User: What surface does this antibody Fv cover on its target, GrpE from the Parcubacteria group?

Target: MDEPEIIEAELENGSPPDPIEKLNTLKEKLKAIEEEKKQYLEGWQRAKADLINSRRDEERKMSDWRGMIENQVILEFMPVLDSFEIALKHRHEPPMPEDSMRGFQLIYAQLLDTLRRLGVQPIKTKNEMFDPAFHEAIEEIETDAPSGRIIEEIQKGYRRGEVLLRPARVKVAK

Starting design: VH: EVQLQQSGAEVVRSGASVKLSCTASGFSFTRLVIHWVKQRPEKGLEWIGWILHEWLDKYVPKFQGKATMTADTSSNTAYLQLSSLTSEDTAVYYCNAWNLESPSTPLYWGQGTLVTVSA VL: DIVMTQSQKFMSTSVGDRVSITCKASQNVGSYVAWYQQKPGQSPKLMIYSASTRYTGVPDRFTGSGSGTDFTLTISNMQSEDLADYFCQQSYSSYRTFGAGTKLELK

This is the structural model for those sequences.
Amino acid sequence: MDEPEIIEAELENGSPPDPIEKLNTLKEKLKAIEEEKKQYLEGWQRAKADLINSRRDEERKMSDWRGMIENQVILEFMPVLDSFEIALKHRHEPPMPEDSMRGFQLIYAQLLDTLRRLGVQPIKTKNEMFDPAFHEAIEEIETDAPSGRIIEEIQKGYRRGEVLLRPARVKVAK
Amino acid sequence: EVQLQQSGAEVVRSGASVKLSCTASGFSFTRLVIHWVKQRPEKGLEWIGWILHEWLDKYVPKFQGKATMTADTSSNTAYLQLSSLTSEDTAVYYCNAWNLESPSTPLYWGQGTLVTVSA
Amino acid sequence: DIVMTQSQKFMSTSVGDRVSITCKASQNVGSYVAWYQQKPGQSPKLMIYSASTRYTGVPDRFTGSGSGTDFTLTISNMQSEDLADYFCQQSYSSYRTFGAGTKLELK
Repeated sequence: MDEPEIIEAELENGSPPDPIEKLNTLKEKLKAIEEEKKQYLEGWQRAKADLINSRRDEERKMSDWRGMIENQVILEFMPVLDSFEIALKHRHEPPMPEDSMRGFQLIYAQLLDTLRRLGVQPIKTKNEMFDPAFHEAIEEIETDAPSGRIIEEIQKGYRRGEVLLRPARVKVAK
Repeated sequence: EVQLQQSGAEVVRSGASVKLSCTASGFSFTRLVIHWVKQRPEKGLEWIGWILHEWLDKYVPKFQGKATMTADTSSNTAYLQLSSLTSEDTAVYYCNAWNLESPSTPLYWGQGTLVTVSA
Repeated sequence: DIVMTQSQKFMSTSVGDRVSITCKASQNVGSYVAWYQQKPGQSPKLMIYSASTRYTGVPDRFTGSGSGTDFTLTISNMQSEDLADYFCQQSYSSYRTFGAGTKLELK
């Protein structure tokens, strides 16, 4: 606790100030200090609220950015998935032993489960009509199937919720 | 233990399509490789292909275009669709499953579905 | 494709006999061969895998042997319930293939 301020009598025009007038001056000074304190307190409360709101806004932006970064990272793994699909579907010479095939299938299944938990889904192409929102046509094939029918999937496409990560590359009926 | 229940017998006209189902229980569907096998009484067993998850499949070239395998992980069900049916498609169709997580991977068979193609 | 050849379509046998069913692969498949038993109206039943390992519950009278290209399923002391079709199957390649089968019949 600070020492109280000692108030000294001062001479004004060569006479000591009226004690009552000095008391009123101190009352006015106290009131002014209290008003200043109130203003700083209100300013501090406004600054605190602004900080809380700014932190909420930054957390929201961080969450959105995290989602975009996650999509970018997931997209970088698509070539690994493509390589697994080639290895698992390719006819090997000599043929791949069953134990090796099962091992690759297990690793692929674990990778897919992880992607599924992250919200990743494959783009459907089997028994589907071409849809430019999801598919990229790389070739048109003359066939008996209805025009626009997807005939073959060349490369899998993927989506994550409403975001298209990569379109499926397909051959369509002409 | 994995149990595989296949859909009932089908009688279908030549030129039509049919879709068979195979529902798995007792294990995680996403860790099963579902195989389809065709059997005609005097032609023996023919392997059609496999499907893993809803995502990846592989067909014997003979069945490419004839058969379409799909799956629905939410219902633990694999499907085999046969198109442009002919009398040669009359057969019993089996699904079987391999459990990828077991070192001694058990083989589980469904009961089979008879498909009869009429003229 | 790896062709699995069972040269005998039918084999006549008697209860108590020793029966050997052969299967030849068109190329080396190591020990990746399975044997299936199928009775009329039933799905195939796995008997032997990895060429020589009996599946759970398979009687000791069933013995698998061989490696590479030549495989044999032997039934010692044949029983009436063993009358069935027997198929070999290779699992070396991603395209599994079956033999045409050998049907055991009573003399």

Advisor: It covers a largely helical face, where hydrophobic target residues Leu88, Leu106, Tyr108 and Leu112 lie among charged ones such as Lys89, Glu98 and Asp113, plus neighbouring loops and strands. Everything said here about structures and binding comes from computational prediction, not measurement.

Numbering runs sequentially along each chain. Antibody residues are marked heavy or light; all others are the target's.

User: How do heavy Leu100Ile and Thr105Val with light Tyr32Phe and Tyr92Ala affect the favourability of binding?

Advisor: It is predicted to fall sharply. Originally, heavy Leu100 in CDR-H3 rests against Gln105 and Leu106, while light Tyr32 and Tyr92 grip the stretch around Pro97. Phenylalanine cannot make light Tyr32's hydroxyl bonds, but the variant has no reliable modelled placement, so the cause is uncertain.

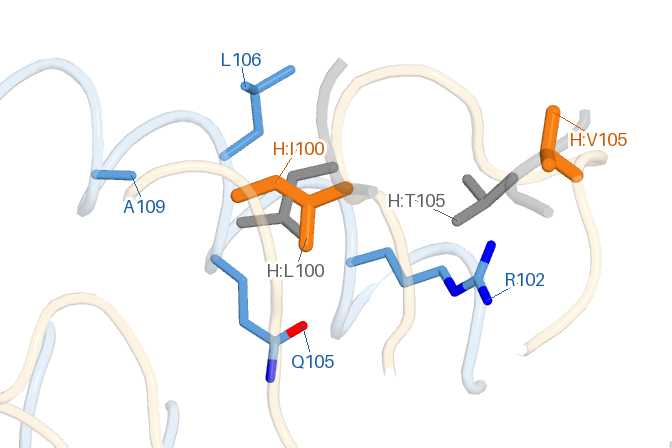
Heavy Leu100Ile and Thr105Val near target Arg102 and Leu106, with old side chains gray, new ones orange and target residues blue. The close-ups each come from a single predicted structure, whose polar contacts are dashed; the discussion ignores those that don't recur across predictions.

User: Should heavy Tyr59Leu be avoided?

Advisor: Not necessarily; it is predicted to be neutral. This CDR-H2 tyrosine only grazes Lys126, and leucine makes no lasting contact. The starting design remains the current lead.

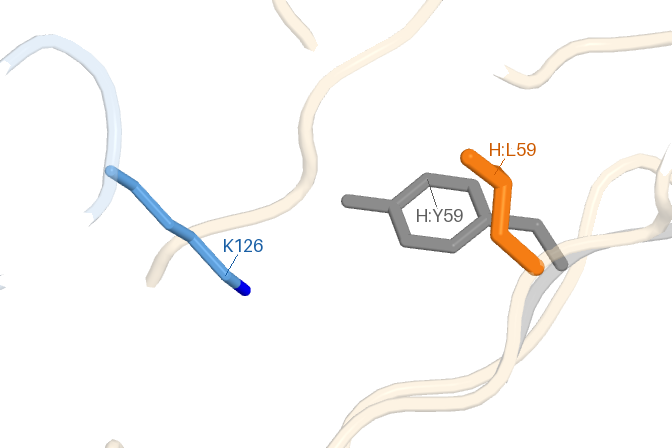
Heavy Tyr59Leu beside target Lys126.

User: Are heavy Leu56Val, Tyr59Leu and Leu100Val with light Tyr95Phe beneficial?

Advisor: No, they are predicted to be detrimental. The shorter valines lose Glu85 and Leu88 at heavy 56 and Gln105 at heavy 100, while light Phe95 scarcely reaches Arg91. Thinner packing plausibly explains the decline.

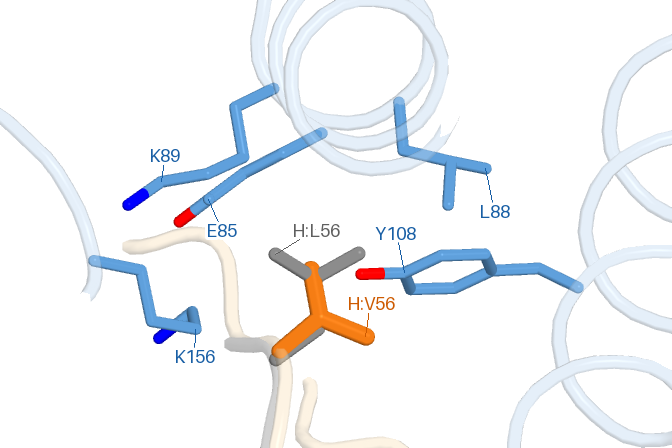
Heavy Leu56Val among target Glu85, Leu88, Lys89 and Tyr108.

User: Is the heavy Asp57Ala variant worse than the current lead?

Advisor: Yes, predicted binding is worse. Alanine removes a CDR-H2 salt bridge to Lys126, and several other contacts disappear, suggesting that the negative charge helps anchor this loop.

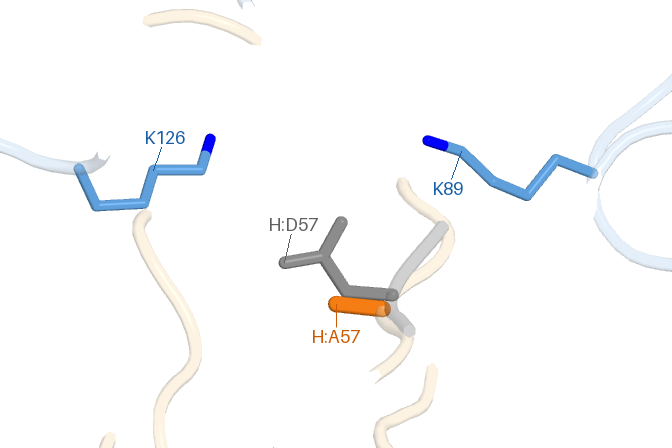
Heavy Asp57Ala with target Lys89 and Lys126.

User: Do heavy Leu100Phe and Thr105Ser with light Tyr92Asp and Ser93Val make the binder less effective?

Advisor: Yes, far less, by prediction. Both light positions originally lean on Pro95 from CDR-L3, and aspartate may suit that nonpolar ring poorly. Without a dependable pose, no single mutation can be blamed.

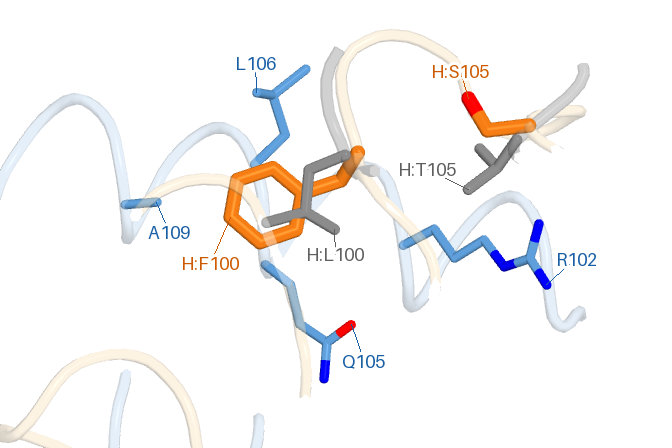
Heavy Leu100Phe and Thr105Ser near target Arg102, Gln105 and Leu106.

User: Is heavy His53Gln a favourable change?

Advisor: Yes, predicted binding improves, and this becomes the current lead. Glutamine keeps histidine's contact with Leu112 and hydrogen bond to Asp113, and adds one to Arg116. Its CDR-H2 neighbour, heavy Glu54, gains a salt bridge to Arg116. An amide both donates and accepts hydrogen bonds, which probably suits these oppositely charged helix residues.

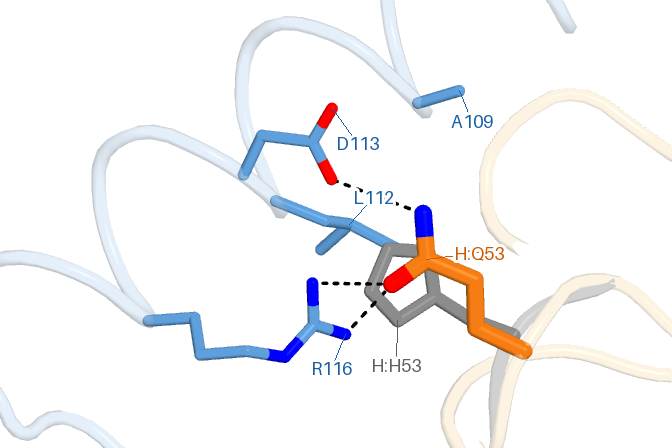
Heavy His53Gln facing target Leu112, Asp113 and Arg116.

User: What happens to binding with heavy Gln53Arg, Leu56Ala and Asp57Gly plus light Tyr95Trp?

Advisor: Its computed favourability drops steeply. No trustworthy pose emerges, but the mutations remove heavy Leu56's bulk and the acid that pairs with Lys126, and may put positive charge beside Arg116.

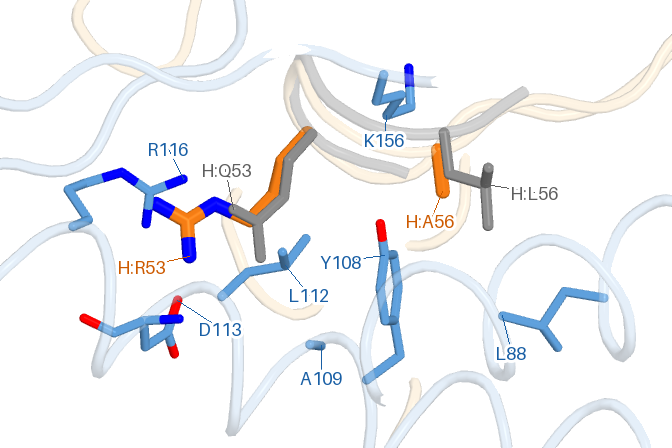
Heavy Leu56Ala and Gln53Arg, overlaid on the earlier pose, near target Leu88, Tyr108 and Arg116.

User: Should heavy Leu52Arg, Leu100Lys and Ser104Lys with light Ser91Arg be avoided?

Advisor: Yes, predicted binding drops greatly. The leucines normally cover the helix at Gln105, Leu106, Tyr108 and Ala109. Burying charges there is probably costly, though the variant cannot be placed reliably.

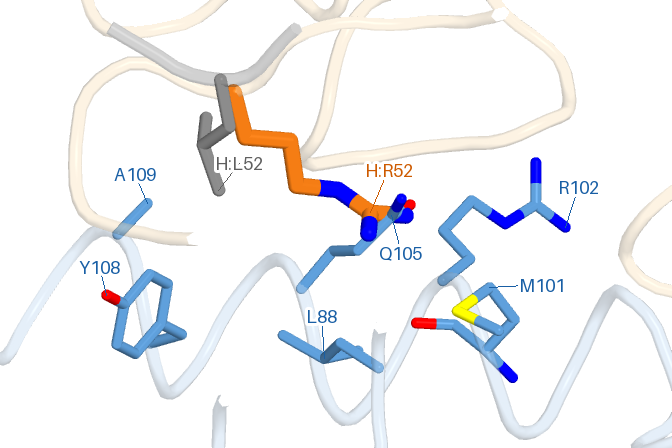
Heavy Leu52Arg, overlaid on the earlier pose, near target Gln105, Tyr108 and Ala109.

User: Do heavy Leu52Pro and Leu100Tyr with light Ser93Arg and Tyr95Leu benefit engagement?

Advisor: No, they are predicted to be highly detrimental. The same helix-facing leucines are replaced, and proline may distort CDR-H2. There is no convincing pose to confirm that.

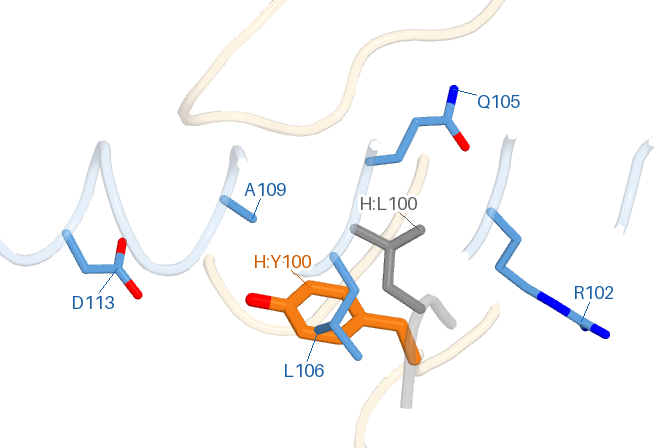
Heavy Leu100Tyr, overlaid on the earlier pose, near target Arg102, Gln105 and Leu106.

User: Is the variant with heavy Arg31Ile and Gln53Phe plus light Tyr92Leu and Tyr95Lys worse than the current lead?

Advisor: Yes, far worse in the prediction. Its placement is unresolved, but nonpolar side chains cannot reproduce heavy Arg31's salt bridge from CDR-H1 to Asp113, or heavy Gln53's hydrogen bonds.

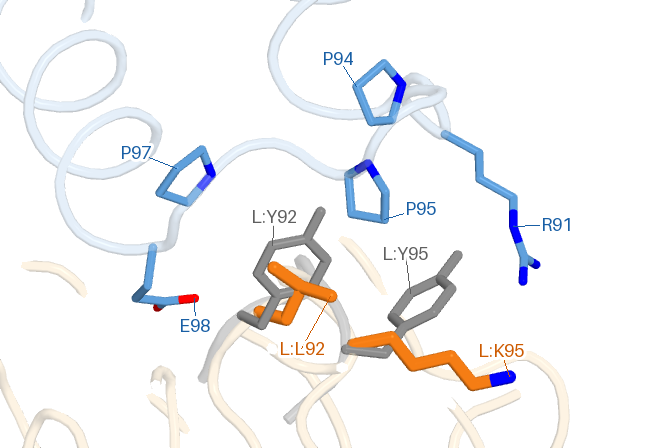
Light Tyr92Leu and Tyr95Lys near target Arg91, Pro95 and Pro97.

User: Do heavy Gln53Trp, Lys58Glu and Ser104Trp with light Ser91Gln make binding less effective?

Advisor: Yes, modelled binding is much weaker. Heavy Trp53 touches Leu112 and Arg116 without glutamine's hydrogen bonds, and heavy Glu54's salt bridge disappears. Heavy Glu58 loses the bond to Lys89's backbone, and light Gln91 those to Glu98. Contact alone seems a poor substitute for polar pairing.

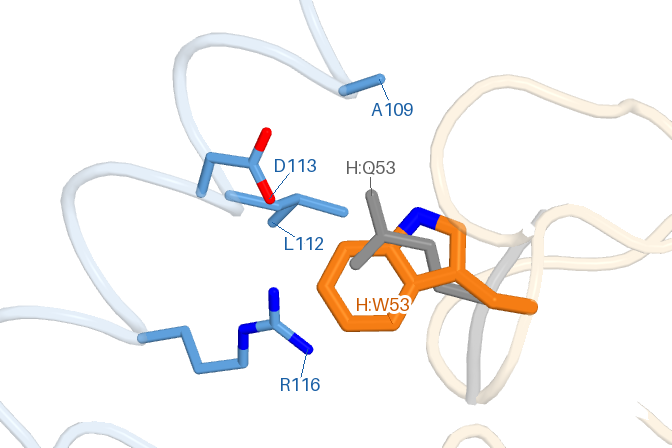
Heavy Gln53Trp beside target Leu112, Asp113 and Arg116.

User: Would heavy Glu54Asp be favourable?

Advisor: It is predicted to be neutral, and is not kept. The shorter acid pairs with Lys126 instead of Arg116, apparently an even trade, although heavy Gln53 loses its bond to Asp113.

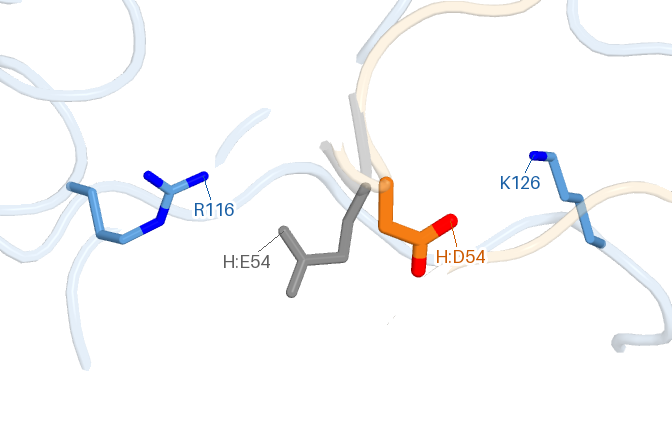
Heavy Glu54Asp with target Arg116 and Lys126.

User: How does heavy Trp98Lys affect the favourability of binding?

Advisor: It is computed to be about the same, so the current lead stands. This CDR-H3 tryptophan lies against Glu98 and Arg102. Lysine still touches Arg102 and forms a salt bridge with Glu98, perhaps offset by lost aromatic surface.

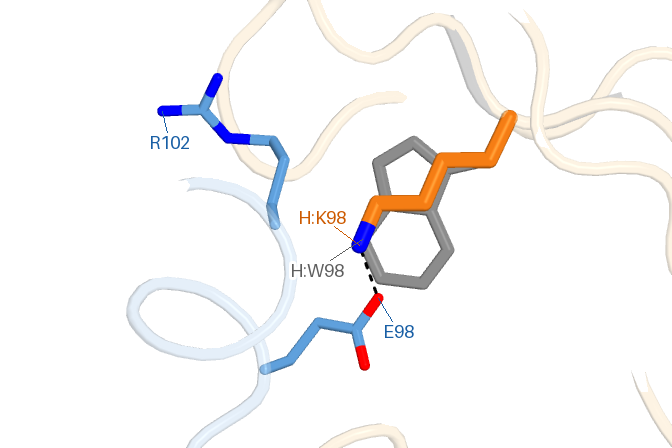
Heavy Trp98Lys near target Glu98 and Arg102.

User: Should heavy Leu56Ile and Trp98Tyr with light Ser94Asp and Arg96Tyr be avoided?

Advisor: No, they boost predicted binding, and all four enter the current lead. Light Ser94 only brushes the target, whereas light Asp94 contacts Arg91 and hydrogen-bonds to His92 and the backbones of His92 and Met96. Heavy Ile56 retains leucine's partners, and heavy Asp57 gains a salt bridge to Lys89. Heavy Tyr98 keeps Arg102 but leaves Glu98, where light Tyr96 replaces a salt bridge with packing. The new loop bonds may contribute, but no mutation is tested alone.

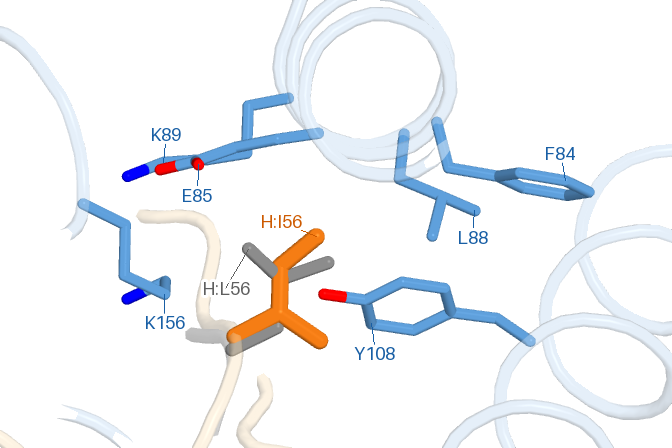
Heavy Leu56Ile among target Glu85, Leu88, Lys89 and Tyr108.

User: Can heavy Val33Tyr, Lys58Arg and Tyr98Phe with light Tyr95Arg be considered beneficial?

Advisor: No, they are predicted to be very detrimental. The heavy replacements keep broadly similar contacts, but light Arg95 loses tyrosine's hold on Arg91, possibly through charge repulsion. Light Ser91's backbone bond to Glu98 also goes.

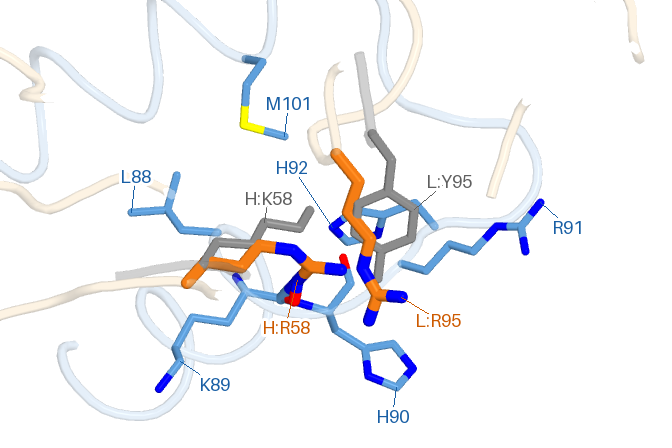
Heavy Lys58Arg and light Tyr95Arg near target Lys89, His90 and Arg91.

User: Is the variant with heavy Ile56Glu and Tyr98Arg plus light Ser93Thr and Tyr95Phe a worse binder?

Advisor: Yes, it is predicted to be far worse. Heavy Glu56 and Arg98 gain salt bridges to Lys89 and Glu98 respectively, but the new acid sits near negative Glu85 and against hydrophobic Leu88 and Tyr108. Light Phe95 also loses Arg91. These costs probably outweigh the new pairs.

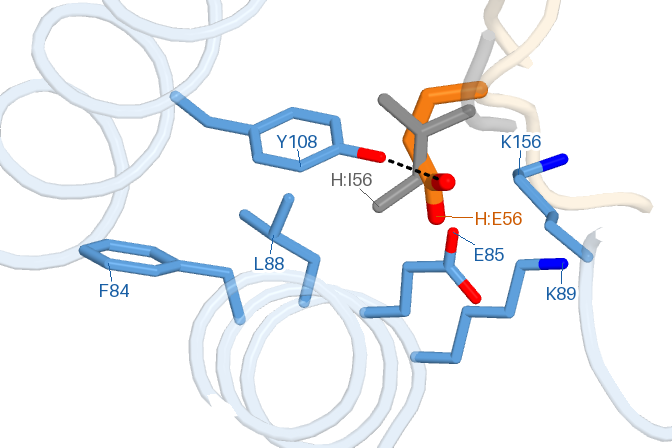
Heavy Ile56Glu among target Glu85, Leu88, Lys89 and Tyr108.

User: Which design is best overall?

Advisor: The one carrying heavy His53Gln, Leu56Ile and Trp98Tyr with light Ser94Asp and Arg96Tyr. It is predicted to bind far better than the start, with moderate confidence in its interface.

Final design: VH: EVQLQQSGAEVVRSGASVKLSCTASGFSFTRLVIHWVKQRPEKGLEWIGWILQEWIDKYVPKFQGKATMTADTSSNTAYLQLSSLTSEDTAVYYCNAYNLESPSTPLYWGQGTLVTVSA VL: DIVMTQSQKFMSTSVGDRVSITCKASQNVGSYVAWYQQKPGQSPKLMIYSASTRYTGVPDRFTGSGSGTDFTLTISNMQSEDLADYFCQQSYSDYYTFGAGTKLELK

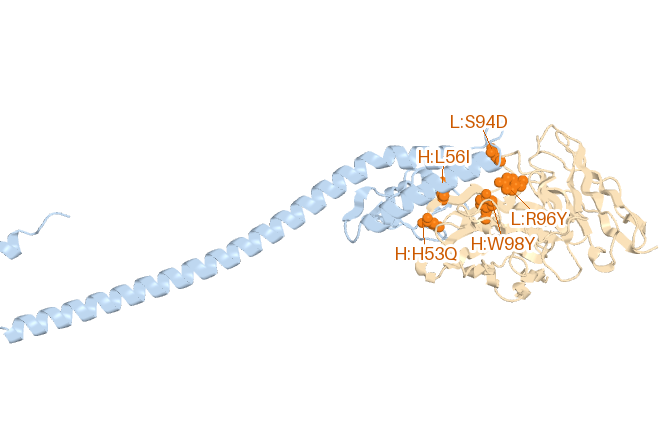
The final complex, with the target pale blue, the binder pale orange and side chains that differ from the start as orange spheres.

User: What does this target want from a binder?

Advisor: The predictions favour a hydrophobic centre: leucine or isoleucine at heavy 56, leucines at heavy 52 and 100, and the unvaried heavy Trp50 and Trp55 against Leu88 and Leu112. Around it, they favour matched polar groups. Single mutations support glutamine at heavy 53, aspartate at heavy 57 and either acid at heavy 54. Combined mutations suggest, less firmly, heavy Arg31 for Asp113, light Ser91 for Glu98, and light Asp94 and Tyr95 for the Arg91 loop. Heavy 98 appears more tolerant.

They argue against shrinking or charging the central aliphatic residues, putting large aromatics at heavy 53, or replacing light Tyr95, though these warnings all come from variants with several mutations.